A histidine sits in a loop of our target, a MoaD/ThiS family protein from Euryarchaeota. Sharing the site with it are a hydrophobic patch of strand residues and an acidic stretch. We follow an antibody Fv as a script mutates it against this surface. Every structure and every binding outcome here comes from computation, not measurement.

Here is the target: MLSQFFHLSEEDKIKIKVKLSAYYREIVGKKELNMELKEKITVNELMKMLVAEYPKLSEFTDYTMILLNHVYSDGTELIEDGDEIALFPPLDGG

And here is the starting antibody: VH: QVQLVQSGAEVKKPGSSVKVSCKASGYTSTYVFINWVRQAPGQGLEWMGEILPIEDMDYYNEKFKAKATITADKSTSTAYMELSSLRSEDTAVYYCARSNALDPSDGIYWGQGTTVTVSS VL: DIQMTQSPSSLSASVGDRVTITCRASQDVKNRVNWYQQKPGKAPKLLIYYASNLQSGVPSRFSGSGSGTDFTFTISSLQPEDIATYFCQQRRYTPYTFGGGTKVEIK

Numbering is sequential along each chain, not by an antibody scheme. Antibody residues are marked heavy-chain or light-chain.

That histidine, target His70, starts out hydrogen-bonded to heavy-chain Glu50 and light-chain Tyr96, with heavy-chain Phe33 and Tyr59 against it. Heavy-chain loops cover target Met65, Leu67 and Phe88, while light-chain Lys30 and Arg92 pair with target Glu80 and Asp83. Each round mutates the best design so far, the incumbent, and is judged against it.

We begin with light-chain Tyr50→Ser + Tyr93→Ser, a variant predicted to lose affinity. The first tyrosine only grazes target Val71, and its replacement holds no contact. The second rests on target Gly82, which serine merely brushes. Elsewhere, contacts form with target Val71 and Glu84, but some heavy-chain packing on target Met65 and Leu91 goes. We cannot blame either mutation alone, and we keep neither.

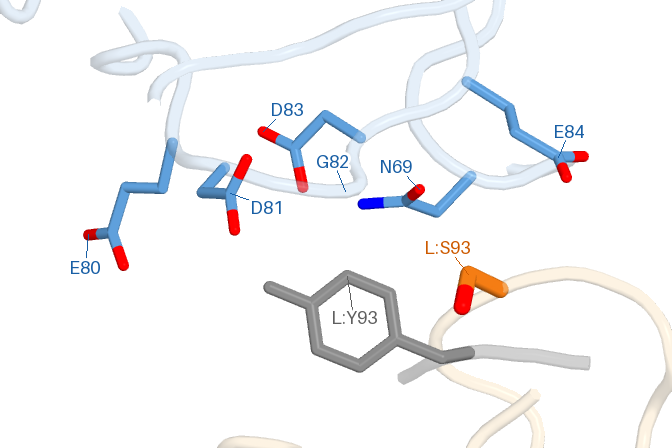
Light-chain Tyr93→Ser is shown with the old side chain gray, the new one orange, and target residues, including Gly82 and Glu84, blue. Only one of the repeated predictions is pictured each time, with dashes for its possible hydrogen bonds; only those that persist from model to model count as bonds in the text.

If light-chain Tyr93→Gly is introduced alone, predicted binding stays about the same. The contact with target Gly82 disappears, and light-chain Thr94 gains a hydrogen bond to target Glu84. The ring seems dispensable, but a tie leaves the incumbent in place.

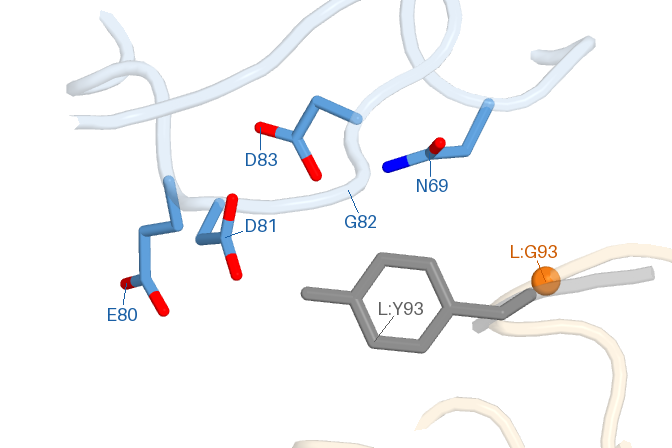
Light-chain Tyr93→Gly is shown beside target Asn69, Gly82 and Asp83.

Next, heavy-chain Tyr59→Asn + light-chain Arg32→Tyr: modelled binding deteriorates sharply. In the incumbent, that tyrosine lies against target Lys19, His70 and Glu84 and hydrogen-bonds to the glutamate, while the arginine bonds to the backbone of target Asn69. The variant cannot be placed reliably on the target, so its contacts are unknown. We drop the pair.

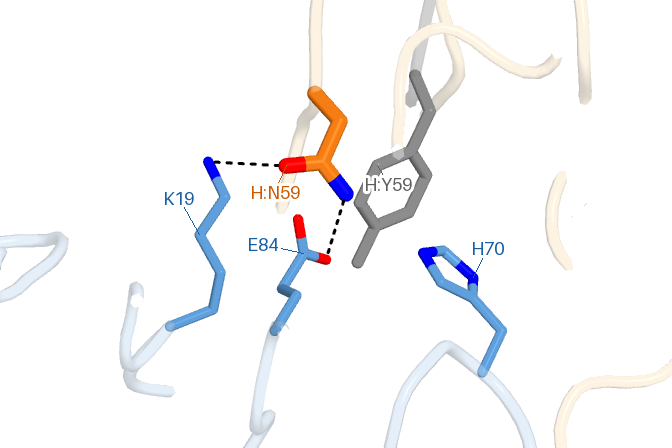
Heavy-chain Tyr59→Asn appears with target Lys19, His70 and Glu84.

Round four brings heavy-chain Met57→Ile + Ala101→Pro, a predicted improvement on the incumbent. Isoleucine touches target Lys19 and Phe88, as methionine does. Proline keeps alanine's packing on target Leu67 and its backbone hydrogen bond with target Tyr72. New hydrogen bonds link the heavy-chain Asp56 backbone to target Arg25, and light-chain Thr94 to target Glu84. Both new residues are less flexible than the old, so they may hold the same contacts at a smaller entropic cost, though we cannot divide the credit. Both go forward in the new incumbent.

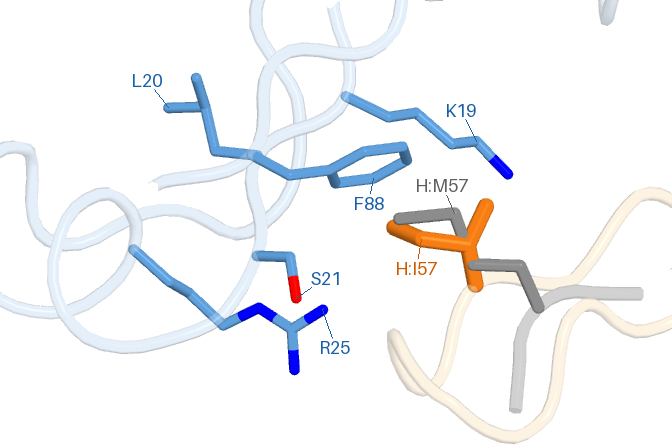
Heavy-chain Met57→Ile is drawn among target Lys19, Arg25 and Phe88.

Assuming the antibody acquires light-chain Arg32→Leu, the complex is expected to be less stable. Arginine bonds to the backbone of target Asn69 and now also leans on target Val71. Leucine's side chain cannot donate a hydrogen bond and finds no lasting partner, although light-chain Tyr93 settles against target Asn69. The lost contacts may contribute, at least with the surrounding residues unchanged. Arginine stays.

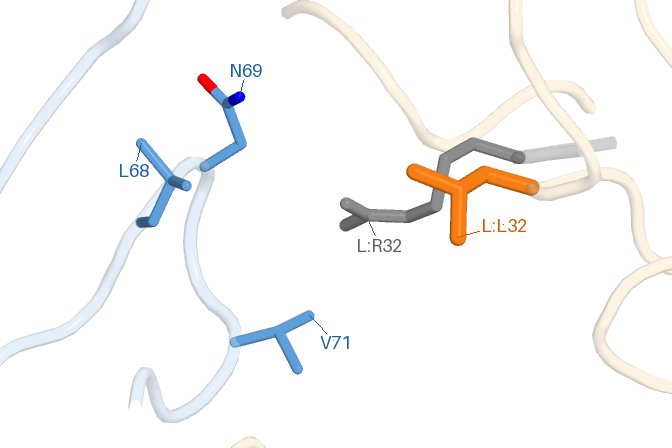
Light-chain Arg32→Leu is shown near target Leu68, Asn69 and Val71.

The heavy-chain Tyr59→Lys variant is predicted to lose a great deal of affinity. No trustworthy pose emerges, so we reason from the incumbent, where the ring spans target Lys19, His70 and Glu84. Lysine might look like a partner for that glutamate, but it lacks the flat surface and would bring positive charge near the target's own lysine. We keep tyrosine.

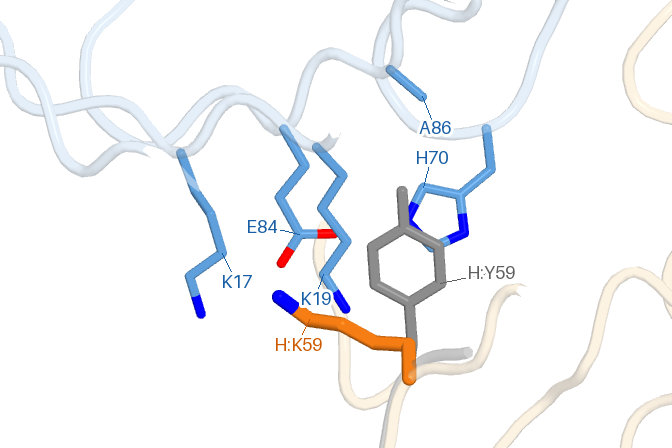
Heavy-chain Tyr59→Lys is laid onto the incumbent's pose beside target Lys19, His70 and Glu84.

If we introduce light-chain Thr94→His, computed binding weakens greatly. Threonine nestles against target Glu84 and hydrogen-bonds to it. With histidine, the position of the antibody is uncertain. Perhaps the ring is too bulky for a spot that suits a small hydroxyl side chain. The incumbent stands.

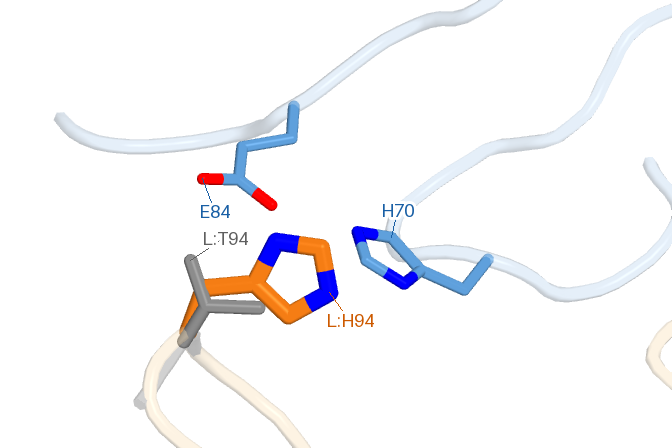
Light-chain Thr94→His is overlaid on the incumbent's pose with target His70 and Glu84.

Now light-chain Arg92→Tyr: predicted binding holds steady. Arginine forms salt bridges with target Glu80 and Asp83, whereas tyrosine only skims those residues and target Asn69, on which light-chain Tyr93 gains packing. Salt bridges often earn little more than it costs to strip water from their charges, which may be the case here. The mutation is not adopted.

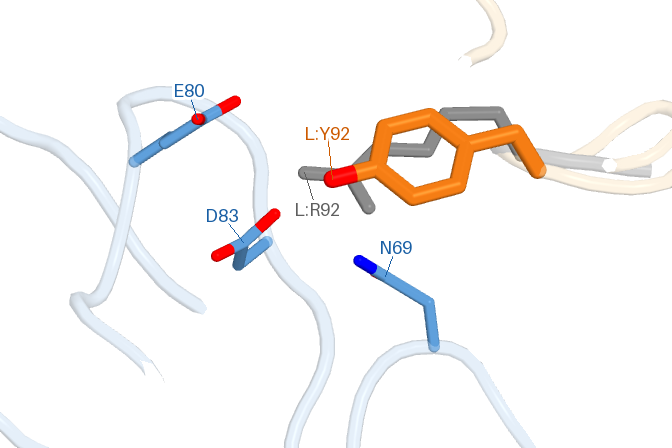
Light-chain Arg92→Tyr appears beside target Asn69, Glu80 and Asp83.

Round nine offers heavy-chain Leu52→Val + Ile54→Leu, a large predicted regression. The valine still reaches target Phe88, but the new leucine almost lets go of target Leu91. Further off, heavy-chain Phe33 leaves target His70, heavy-chain Tyr59 leaves target Glu84, and heavy-chain Pro101 loses its backbone bond with target Tyr72. Fresh contacts with target Ala22, Leu67 and Phe88 apparently do not compensate. Even conservative mutations, it seems, can shift a whole interface, and we discard these.

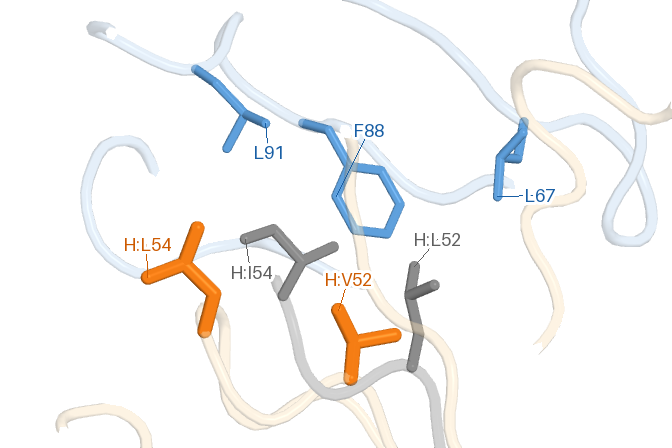
Heavy-chain Leu52→Val + Ile54→Leu is shown with target Leu67, Phe88 and Leu91.

Assuming the antibody takes on heavy-chain Tyr59→Thr, the modelled complex is far less stable. Threonine hydrogen-bonds to target Lys19 and still touches target His70, on which heavy-chain Glu50 gains packing. But the ring's packing against target Lys19 and Glu84 is gone. Together with the lysine result, this suggests the position needs tyrosine's broad face, so tyrosine remains.

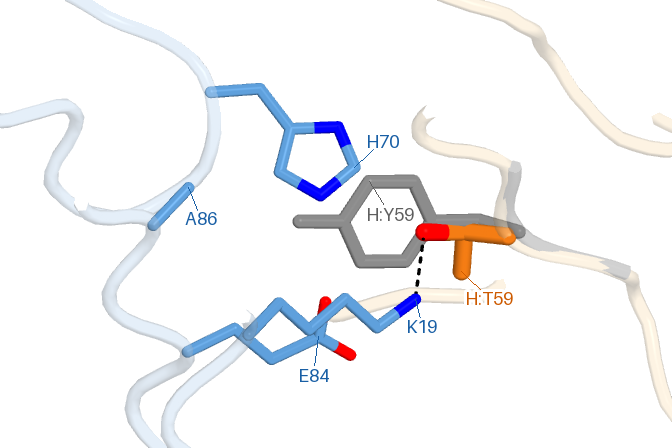
Heavy-chain Tyr59→Thr is drawn with target Lys19, His70 and Glu84.

The light-chain Arg32→Val + Tyr50→Val variant is predicted to roughly match the incumbent's affinity. Neither valine holds on to the target, so the bond to target Asn69 and the contact with target Val71 vanish. Leucine in place of this arginine gives up the same interactions and fares worse, and the contacts do not explain the difference. We keep the incumbent, but cannot call its arginine essential.

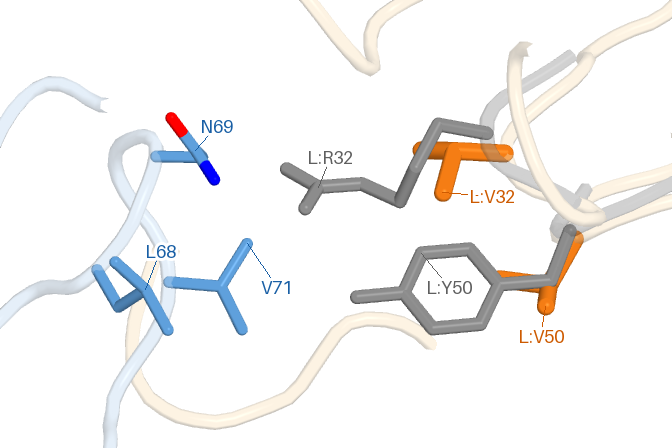
Light-chain Arg32→Val + Tyr50→Val appears near target Leu68, Asn69 and Val71.

If heavy-chain Tyr31→Thr is introduced, predicted binding improves. Tyrosine presses on target Phe88 and Leu91, while threonine hardly reaches either, and nothing new forms elsewhere. The contacts do not account for the gain. A compact residue may simply be easier to accommodate in this version of the loop. Threonine joins the incumbent.

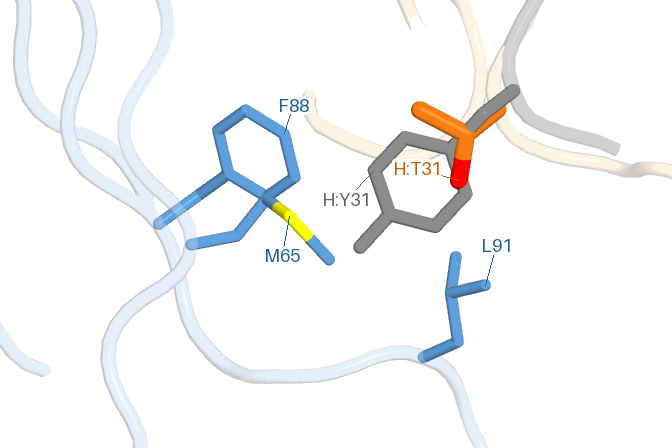
Heavy-chain Tyr31→Thr is shown beside target Met65, Phe88 and Leu91.

Then heavy-chain Glu55→Ala: computed binding improves on the incumbent. Glutamate touches target Ser21 and Phe88, hydrogen-bonds to that serine, and bonds through its backbone to target Arg25. Alanine keeps only the contact with the phenylalanine. Around it, heavy-chain Ile54 reaches target Phe88, heavy-chain Ile57 trades target Ser21 for Leu20, and light-chain Tyr93 bonds to target Asp83. Plausibly, removing a charge beside the hydrophobic patch saves a desolvation cost and lets the neighbours settle. We carry alanine forward.

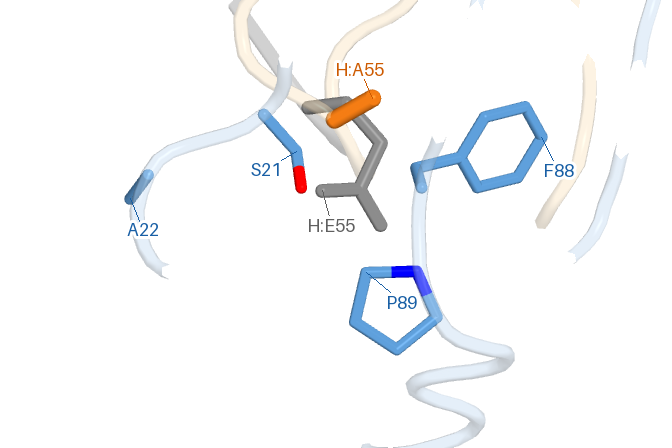
Heavy-chain Glu55→Ala is drawn with target Ser21, Ala22 and Phe88.

Assuming the antibody acquires heavy-chain Thr30→Ile + Thr31→Tyr, the complex is expected to be about as stable as before. Isoleucine gives up a faint touch on target Leu91. The returning tyrosine covers target Phe88, as threonine now does, and adds packing and a hydrogen bond at target Pro90, while heavy-chain Ile54 slips off target Phe88. So tyrosine is tolerated in this setting, but the pair brings no net gain and both threonines stay.

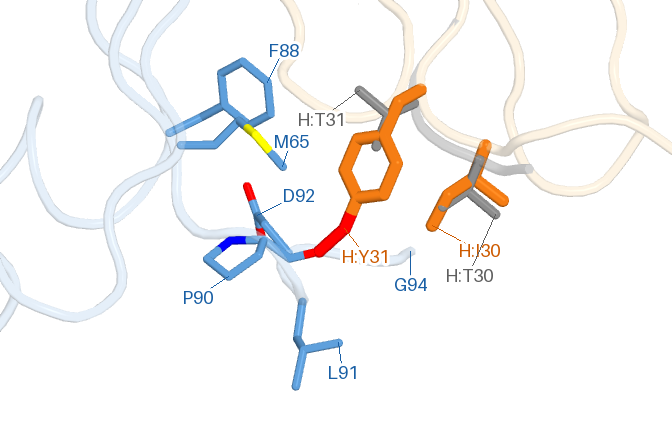
Heavy-chain Thr30→Ile + Thr31→Tyr appears with target Phe88, Pro90 and Leu91.

With heavy-chain Ile54→Val + Ile108→Val, the variant is predicted to keep the incumbent's affinity. The first valine retains target Phe88 but loses target Leu91, and the second position has no stable target contact either way. That leucine contact looks optional. The incumbent is unchanged.

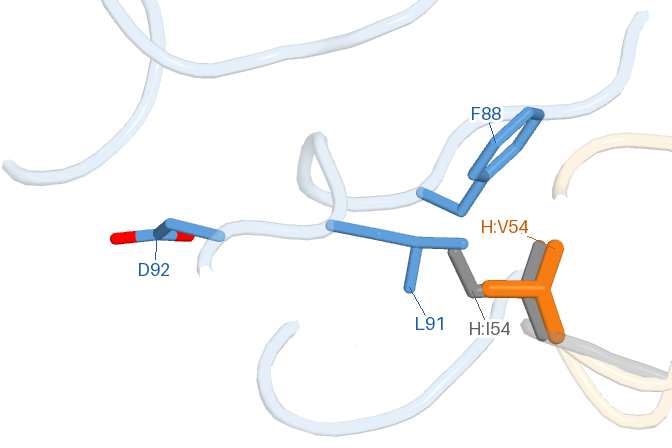
Heavy-chain Ile54→Val is shown near target Phe88, Leu91 and Asp92.

If we introduce heavy-chain Phe33→Glu + Leu52→Phe, modelled binding weakens severely. The original phenylalanine lies on target Leu67 and His70, whereas glutamate only grazes the histidine. The new phenylalanine reaches both while keeping leucine's contact with target Phe88, and heavy-chain Thr31 and Ile57 shift their packing. A charge beside hydrophobic surface could be the trouble, or the larger ring could crowd the site. This round cannot separate them, and neither is kept.

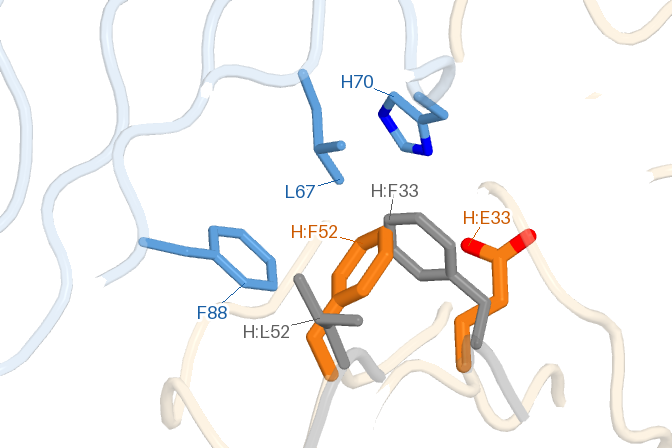
Heavy-chain Phe33→Glu + Leu52→Phe is drawn with target Leu67, His70 and Phe88.

Now heavy-chain Glu50→Arg: predicted binding falls far below the incumbent's. Glutamate hydrogen-bonds to target His70, and the arginine variant yields no dependable pose. The likely reason is that a hydrogen-bond acceptor suited to histidine has become a longer, positively charged donor. Glutamate stays.

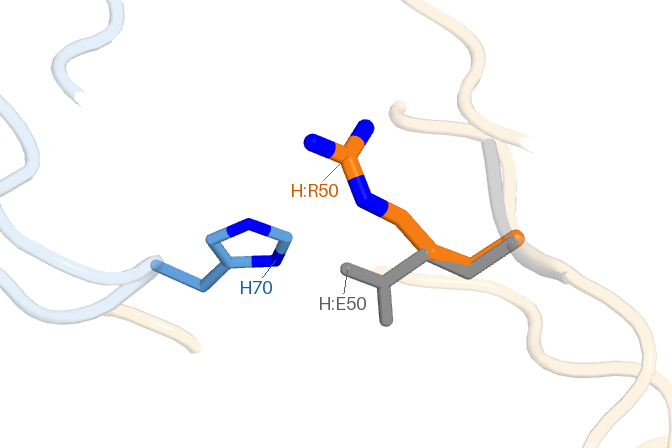
Heavy-chain Glu50→Arg is laid onto the incumbent's pose next to target His70.

The best design overall therefore carries heavy-chain Tyr31→Thr + Glu55→Ala + Met57→Ile + Ala101→Pro, with the light chain unchanged. It is predicted to bind far better than the start, through a confidently modelled interface.

Here is its sequence: VH: QVQLVQSGAEVKKPGSSVKVSCKASGYTSTTVFINWVRQAPGQGLEWMGEILPIADIDYYNEKFKAKATITADKSTSTAYMELSSLRSEDTAVYYCARSNPLDPSDGIYWGQGTTVTVSS VL: DIQMTQSPSSLSASVGDRVTITCRASQDVKNRVNWYQQKPGKAPKLLIYYASNLQSGVPSRFSGSGSGTDFTFTISSLQPEDIATYFCQQRRYTPYTFGGGTKVEIK

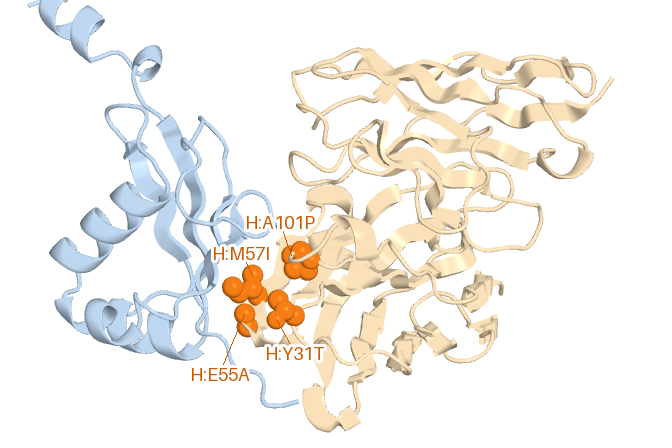
The whole final complex shows the target in pale blue and the antibody in pale orange, with side chains that differ from the start as orange spheres.

So what does this target want? Around its His70, the predictions favor an acceptor at heavy-chain Glu50 and aromatic faces at heavy-chain Tyr59 and probably Phe33. Light-chain Tyr96 also bonds there, but is untested. Beside target Glu84, they favor the small hydroxyl side chain of light-chain Thr94.

Around target Phe88, they favor compact, uncharged residues: heavy-chain Thr31 and Ala55, alongside Leu52 and an isoleucine or valine at position 54. Heavy-chain Ile57 and Pro101 are favored as a pair, the first against target Lys19 and the second against target Leu67, with a backbone bond to target Tyr72.

Light-chain Arg92 and Tyr93 appear more forgiving, and light-chain position 32 gives mixed results. What the predictions warn against is replacing heavy-chain Tyr59, reversing the charge that faces target His70, putting histidine at light-chain position 94, or repacking the region around heavy-chain Leu52, however mild the mutations look.